# Substitutions in a nanobody against a LytR/CpsA/Psr regulator domain

The target is a LytR/CpsA/Psr regulator C-terminal domain-containing protein from Actinomycetota.

Target sequence: MVPLPIGSTLGARPTVRLLDGTGSQVLRDRLIPALVAAGAEISVIGNAADFEWTDTVVAYHLPENAADAEALAAAIGATAVFDDDPDQPIDLTVTIGSDQETS

Starting nanobody, numbered sequentially: QVQLQESGGGLVQAGGSLRLSCAASGSTSRIKTMGWYRQAPGKEREFVAGISSAGHTAYADSVKGRFTISRDNDTVYLQMNSLKPEDTAVYYCAASTILLPGREEDWDYWGQGTQVTVSS

Every structure and binding outcome here is a prediction from a modeled interface, not a measurement.

## Candidate 1

Could you tell me whether p.Gly102Ser improves the nanobody's affinity? Yes, predicted affinity improves. This CDR3 position keeps its backbone hydrogen bond to target Asp50, and the added side chain rests on target Ala49, a plausible source of the gain. Binder Glu104 also gains a backbone hydrogen bond to Asp50. This becomes the parent sequence.

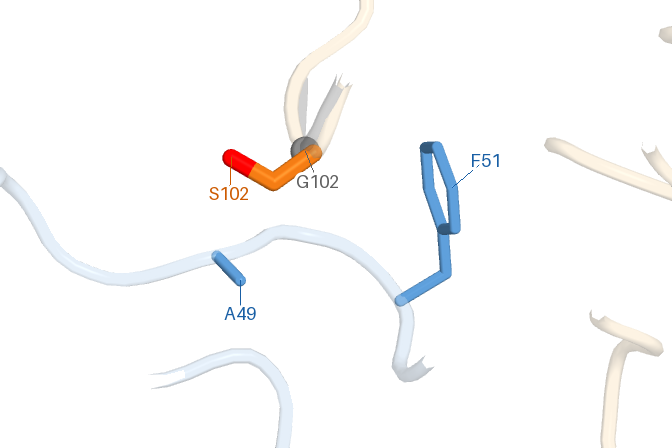
p.Gly102Ser beside target Ala49 and Phe51, with old side chains gray, new ones orange and target residues blue. Throughout, dashed lines are the polar contacts of just the one model drawn; the text goes by what most predictions agree on, which may be fewer bonds.

## Candidate 2

How should p.Ala54Gly, p.His56Tyr, p.Ala58Ser and p.Leu100Phe together rank against the parent sequence? Far below it in predicted binding. No reliable pose emerges. In the parent, binder His56 and Ala58 (CDR2) and Leu100 (CDR3) all touch target Trp53, so disturbed packing there is possible, though no single substitution can be blamed.

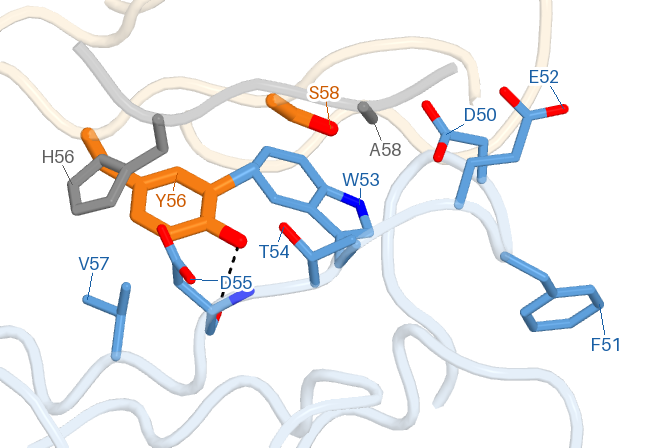
p.His56Tyr and p.Ala58Ser near target Phe51, Trp53, Asp55 and Val57.

## Candidate 3

Are p.Leu100Met and p.Ser102Met likely to hurt the interaction? No, it is predicted to stay about the same. Binder Met102 reaches target Leu19 and Asp20, but Met100 loses target Val57, and binder Thr33, Glu104 and Trp107 lose contacts. Gains and losses may cancel. Neither substitution is kept.

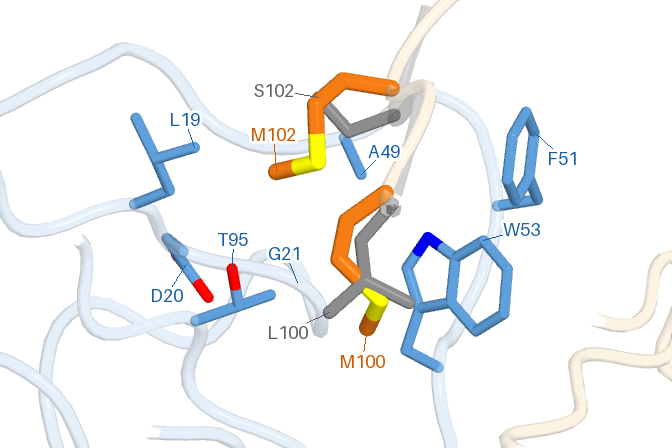
p.Ser102Met and p.Leu100Met near target Leu19, Asp20, Ala49 and Trp53.

## Candidate 4

How does binding shift, if at all, with p.Leu99Gly? Predicted binding shifts sharply downward, and the pose becomes uncertain. Binder Leu99 lies against target Asp83. Glycine removes that side chain and may also loosen CDR3.

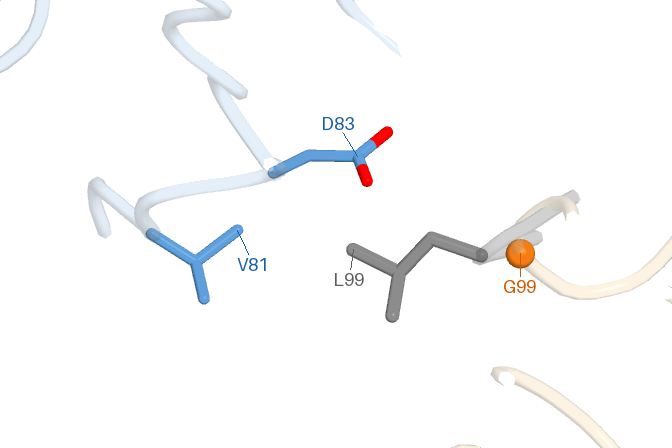
p.Leu99Gly laid onto the parent's pose near target Val81 and Asp83.

## Candidate 5

Do p.Ala54Phe, p.Tyr59Trp, p.Ser102Met and p.Arg103Ser improve binding? Yes, predicted binding improves. In CDR2, Phe54 covers target Val81 and Phe82, where alanine only grazed Val81, and Trp59 gains a backbone hydrogen bond with target Glu52. Binder Met102 again reaches target Leu19 and Asp20, while Ser103 largely gives up arginine's contact with target Asp50. Added nonpolar packing may explain the gain, but the credit cannot be divided. All four enter the parent sequence.

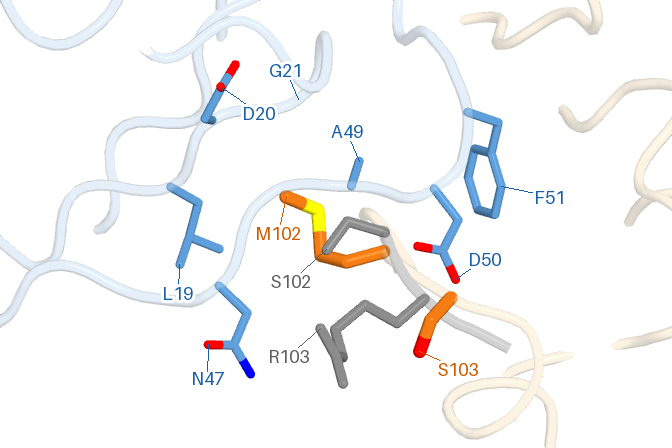
p.Ser102Met and p.Arg103Ser near target Leu19, Asp20, Ala49 and Asp50.

## Candidate 6

Can you say whether p.His56Phe with p.Leu100Met improves affinity? Yes, modeled affinity rises. Binder Phe56 keeps histidine's contacts with target Trp53, Asp55, Val57 and Val81 and adds Thr79; a nonpolar ring probably suits this largely hydrophobic patch. Binder Met100 matches leucine's contacts with target Trp53, Val57 and Thr95. Both substitutions are carried forward.

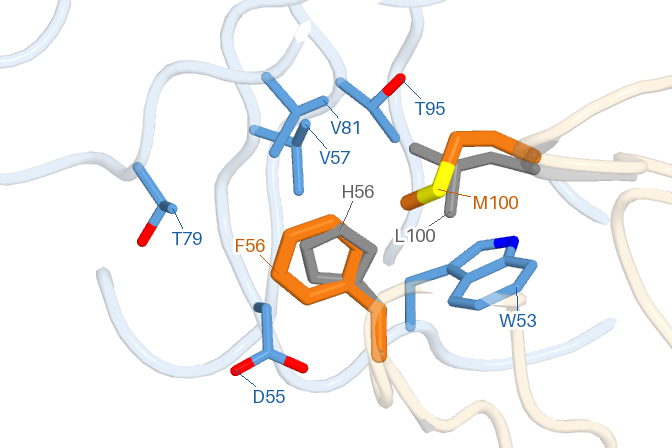
p.His56Phe and p.Leu100Met near target Trp53, Val57, Thr79 and Thr95.

## Candidate 7

Where does a candidate with p.Phe54Ala, p.Phe56His, p.Met100Leu and p.Met102Gly rank? Far below the parent sequence in predicted binding. Restoring these starting residues gives up packing on target Val81 (from binder position 54), Thr79 (from 56), and Leu19, Asp20 and Ala49 (from 102). Binder Trp59 and Lys64 also lose their bonds to target Glu52. Contacts regained elsewhere apparently cannot compensate.

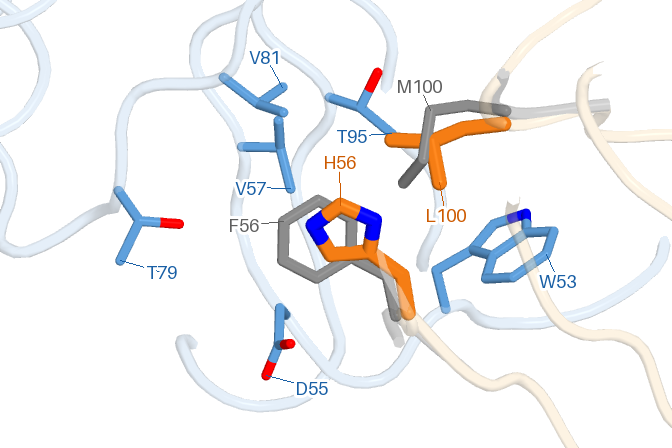
p.Phe56His and p.Met100Leu near target Trp53, Val57, Thr79 and Val81.

## Candidate 8

Would p.Leu99Ile with p.Ser103Pro hurt the interaction? Yes, it is predicted to hurt badly. Binder Ile99 still touches target Asp83, but Pro103 makes no stable contact, and neighboring Met102 loses its backbone hydrogen bond to target Asp50. Proline may distort the loop, although isoleucine could contribute too.

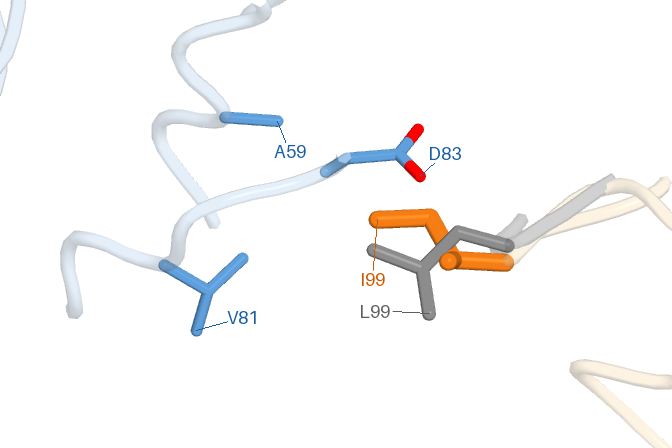
p.Leu99Ile near target Val81 and Asp83.

## Candidate 9

Which way does binding move with p.Phe56Tyr, p.Thr57Asn, p.Leu99Phe and p.Ser103Asp? Steeply downward in the prediction, with no dependable pose. In the parent, binder Thr57 hydrogen-bonds to target Thr54 and Asp55, and Ser103 sits near target Asp50. Disrupted bonding or repulsion between aspartates could matter, but neither is isolated.

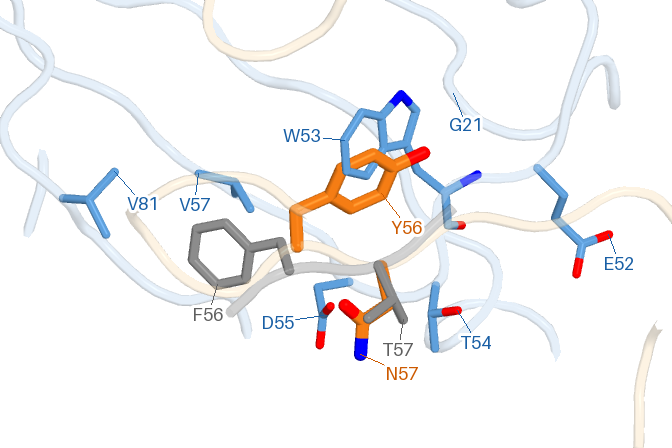
p.Phe56Tyr and p.Thr57Asn laid onto the parent's pose near target Trp53, Thr54 and Asp55.

## Candidate 10

Do p.Pro101Leu and p.Met102Ser improve binding? No, predicted binding is much worse, and the nanobody cannot be placed with confidence. Binder Pro101 normally rests on target Trp53 and accepts a backbone hydrogen bond from it. Since Ser102 is tolerated in candidate 1, losing proline is the likelier cause.

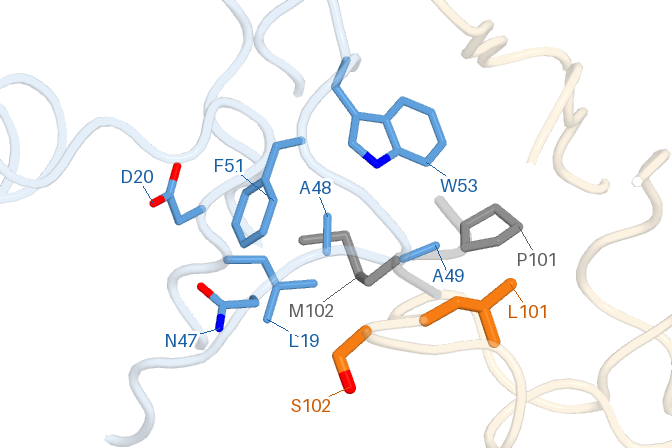
p.Met102Ser and p.Pro101Leu near target Leu19, Ala49 and Trp53.

## Candidate 11

Could you tell me whether p.Phe56Tyr with p.Trp59Tyr raises affinity? No, predicted affinity drops. Binder Tyr56 loses target Thr79, and Tyr59 lacks the backbone hydrogen bond with target Glu52. Binder Ala58 and Met100 also lose target Phe51 and Val57, respectively, suggesting that the nanobody seats less closely.

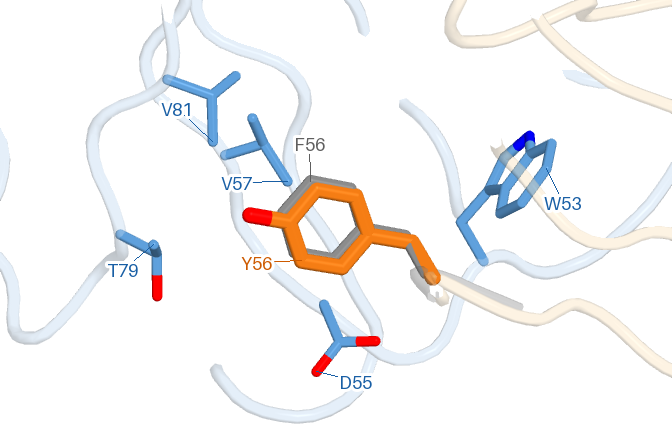
p.Phe56Tyr near target Trp53, Val57, Thr79 and Val81.

## Candidate 12

How should p.Lys32Asn, p.Thr57Gln, p.Trp59Tyr and p.Leu99His rank together? Far below the parent sequence in modeled binding. Lys32, in CDR1, forms a salt bridge with target Asp83 and a hydrogen bond to the Asp84 backbone; neutral asparagine makes neither. Binder Gln57 keeps only some of threonine's hydrogen bonds, and Tyr59 again loses the bond to target Glu52. These polar losses probably outweigh binder His99's new contact with target Val81.

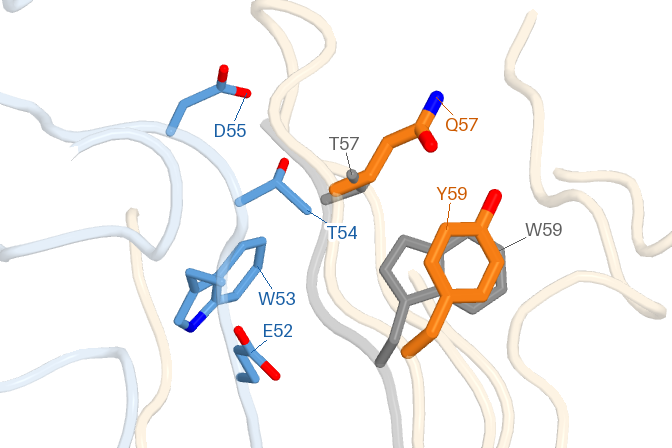
p.Thr57Gln and p.Trp59Tyr near target Glu52, Thr54 and Asp55.

## Candidate 13

Are p.Phe54Ile and p.Phe56Pro likely to weaken the interaction? Yes, the prediction is weaker. Binder Ile54 keeps target Val81 and adds Val57, but Pro56 loses Val57, Thr79 and Val81. Proline seems too short to span the patch that phenylalanine covers.

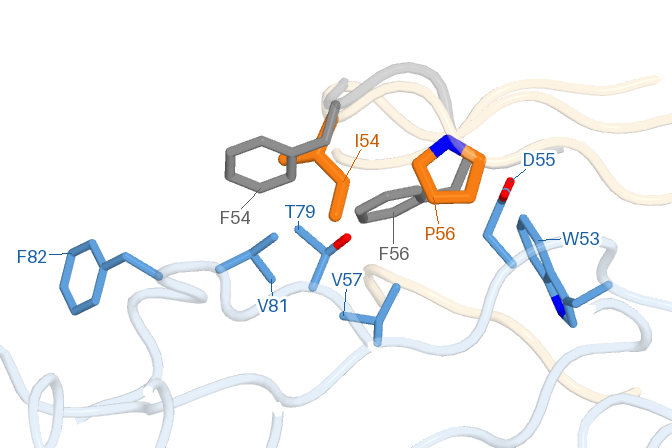
p.Phe56Pro and p.Phe54Ile near target Trp53, Val57, Thr79 and Val81.

## Candidate 14

How does binding shift with p.Phe54Tyr? Predicted binding hardly shifts. Binder Tyr54 keeps target Val81, touches Phe82 and hydrogen-bonds to its backbone. The new bond may merely repay the cost of taking a hydroxyl out of water. The parent keeps Phe54.

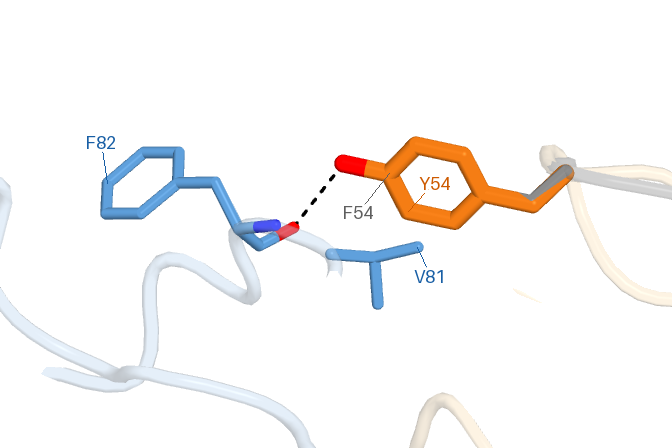
p.Phe54Tyr beside target Val81 and Phe82.

## Candidate 15

Do p.Phe54Met and p.Ala58Asn improve binding? No, predicted binding worsens. Binder Met54 still meets target Val81, and Asn58 still meets target Phe51 and Trp53, so the contacts do not explain the drop. A polar amide may sit poorly against those rings.

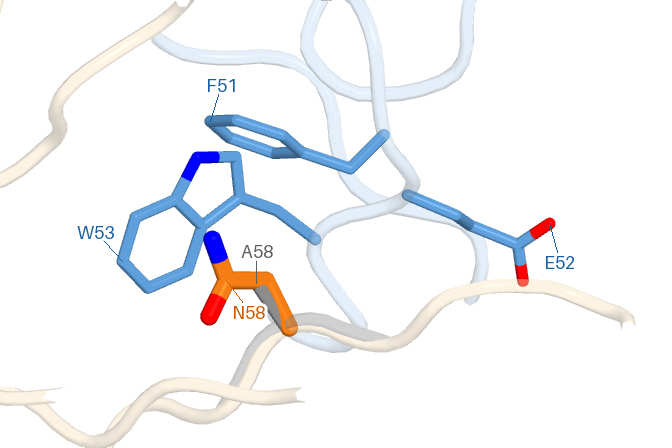
p.Ala58Asn near target Phe51, Glu52 and Trp53.

## Candidate 16

Can you say whether p.Pro101Val improves affinity? No, predicted affinity falls steeply, and no convincing pose remains. This isolates binder position 101. With leucine also faring badly in candidate 10, hydrophobicity seems insufficient; proline's rigid ring probably shapes CDR3 against target Trp53.

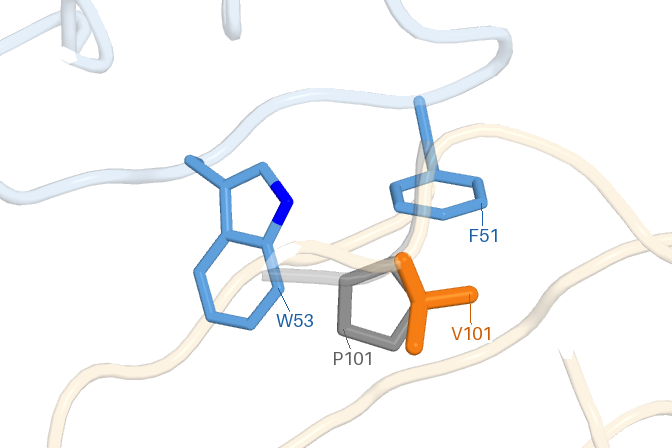
p.Pro101Val laid onto the parent's pose near target Phe51 and Trp53.

## Candidate 17

Where do p.Phe56Thr and p.Trp59Thr rank together? Below the parent sequence in predicted binding. Binder Thr56 gains hydrogen bonds to target Asp55 but loses Val57, Thr79 and Val81, while Thr59 loses the backbone bond with target Glu52. The new polar contacts apparently do not make up for these losses.

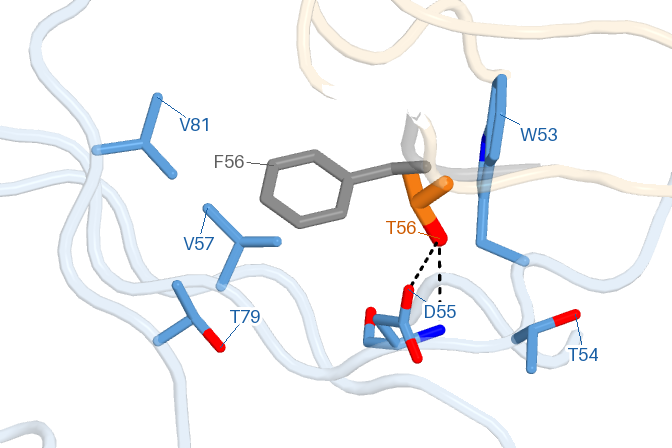
p.Phe56Thr near target Asp55, Val57, Thr79 and Val81.

## What the predictions favor

Candidate 6 is the best overall, with a confident modeled interface and far better predicted binding than the start. It carries p.Ala54Phe, p.His56Phe, p.Tyr59Trp, p.Leu100Met, p.Gly102Met and p.Arg103Ser.

Final nanobody: QVQLQESGGGLVQAGGSLRLSCAASGSTSRIKTMGWYRQAPGKEREFVAGISSFGFTAWADSVKGRFTISRDNDTVYLQMNSLKPEDTAVYYCAASTILMPMSEEDWDYWGQGTQVTVSS

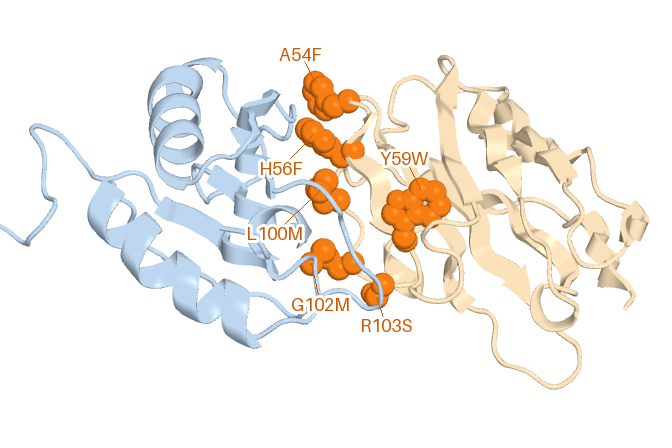
The final complex, with the target pale blue, the binder pale orange and side chains that differ from the start as orange spheres.

The predictions favor nonpolar packing around target Trp53, Val57 and Val81: phenylalanine or tyrosine at binder position 54, phenylalanine at 56, alanine at 58, methionine or leucine at 100, and proline at 101. Binder Leu99 rests on target Asp83, and Met102 reaches target Leu19 and Ala49.

Polar anchors surround this packing. Binder Lys32 pairs with target Asp83 and Lys64 with Glu52, while binder Thr57, Trp59 and Met102 make backbone hydrogen bonds with target Thr54, Glu52 and Asp50, respectively.

The clearest things to avoid are glycine at binder position 99 and replacing Pro101, each sharply unfavorable in the predictions as a single substitution. Evidence from combined substitutions also argues against small or polar residues at 56, proline at 103, and giving up Lys32, Thr57 or Trp59.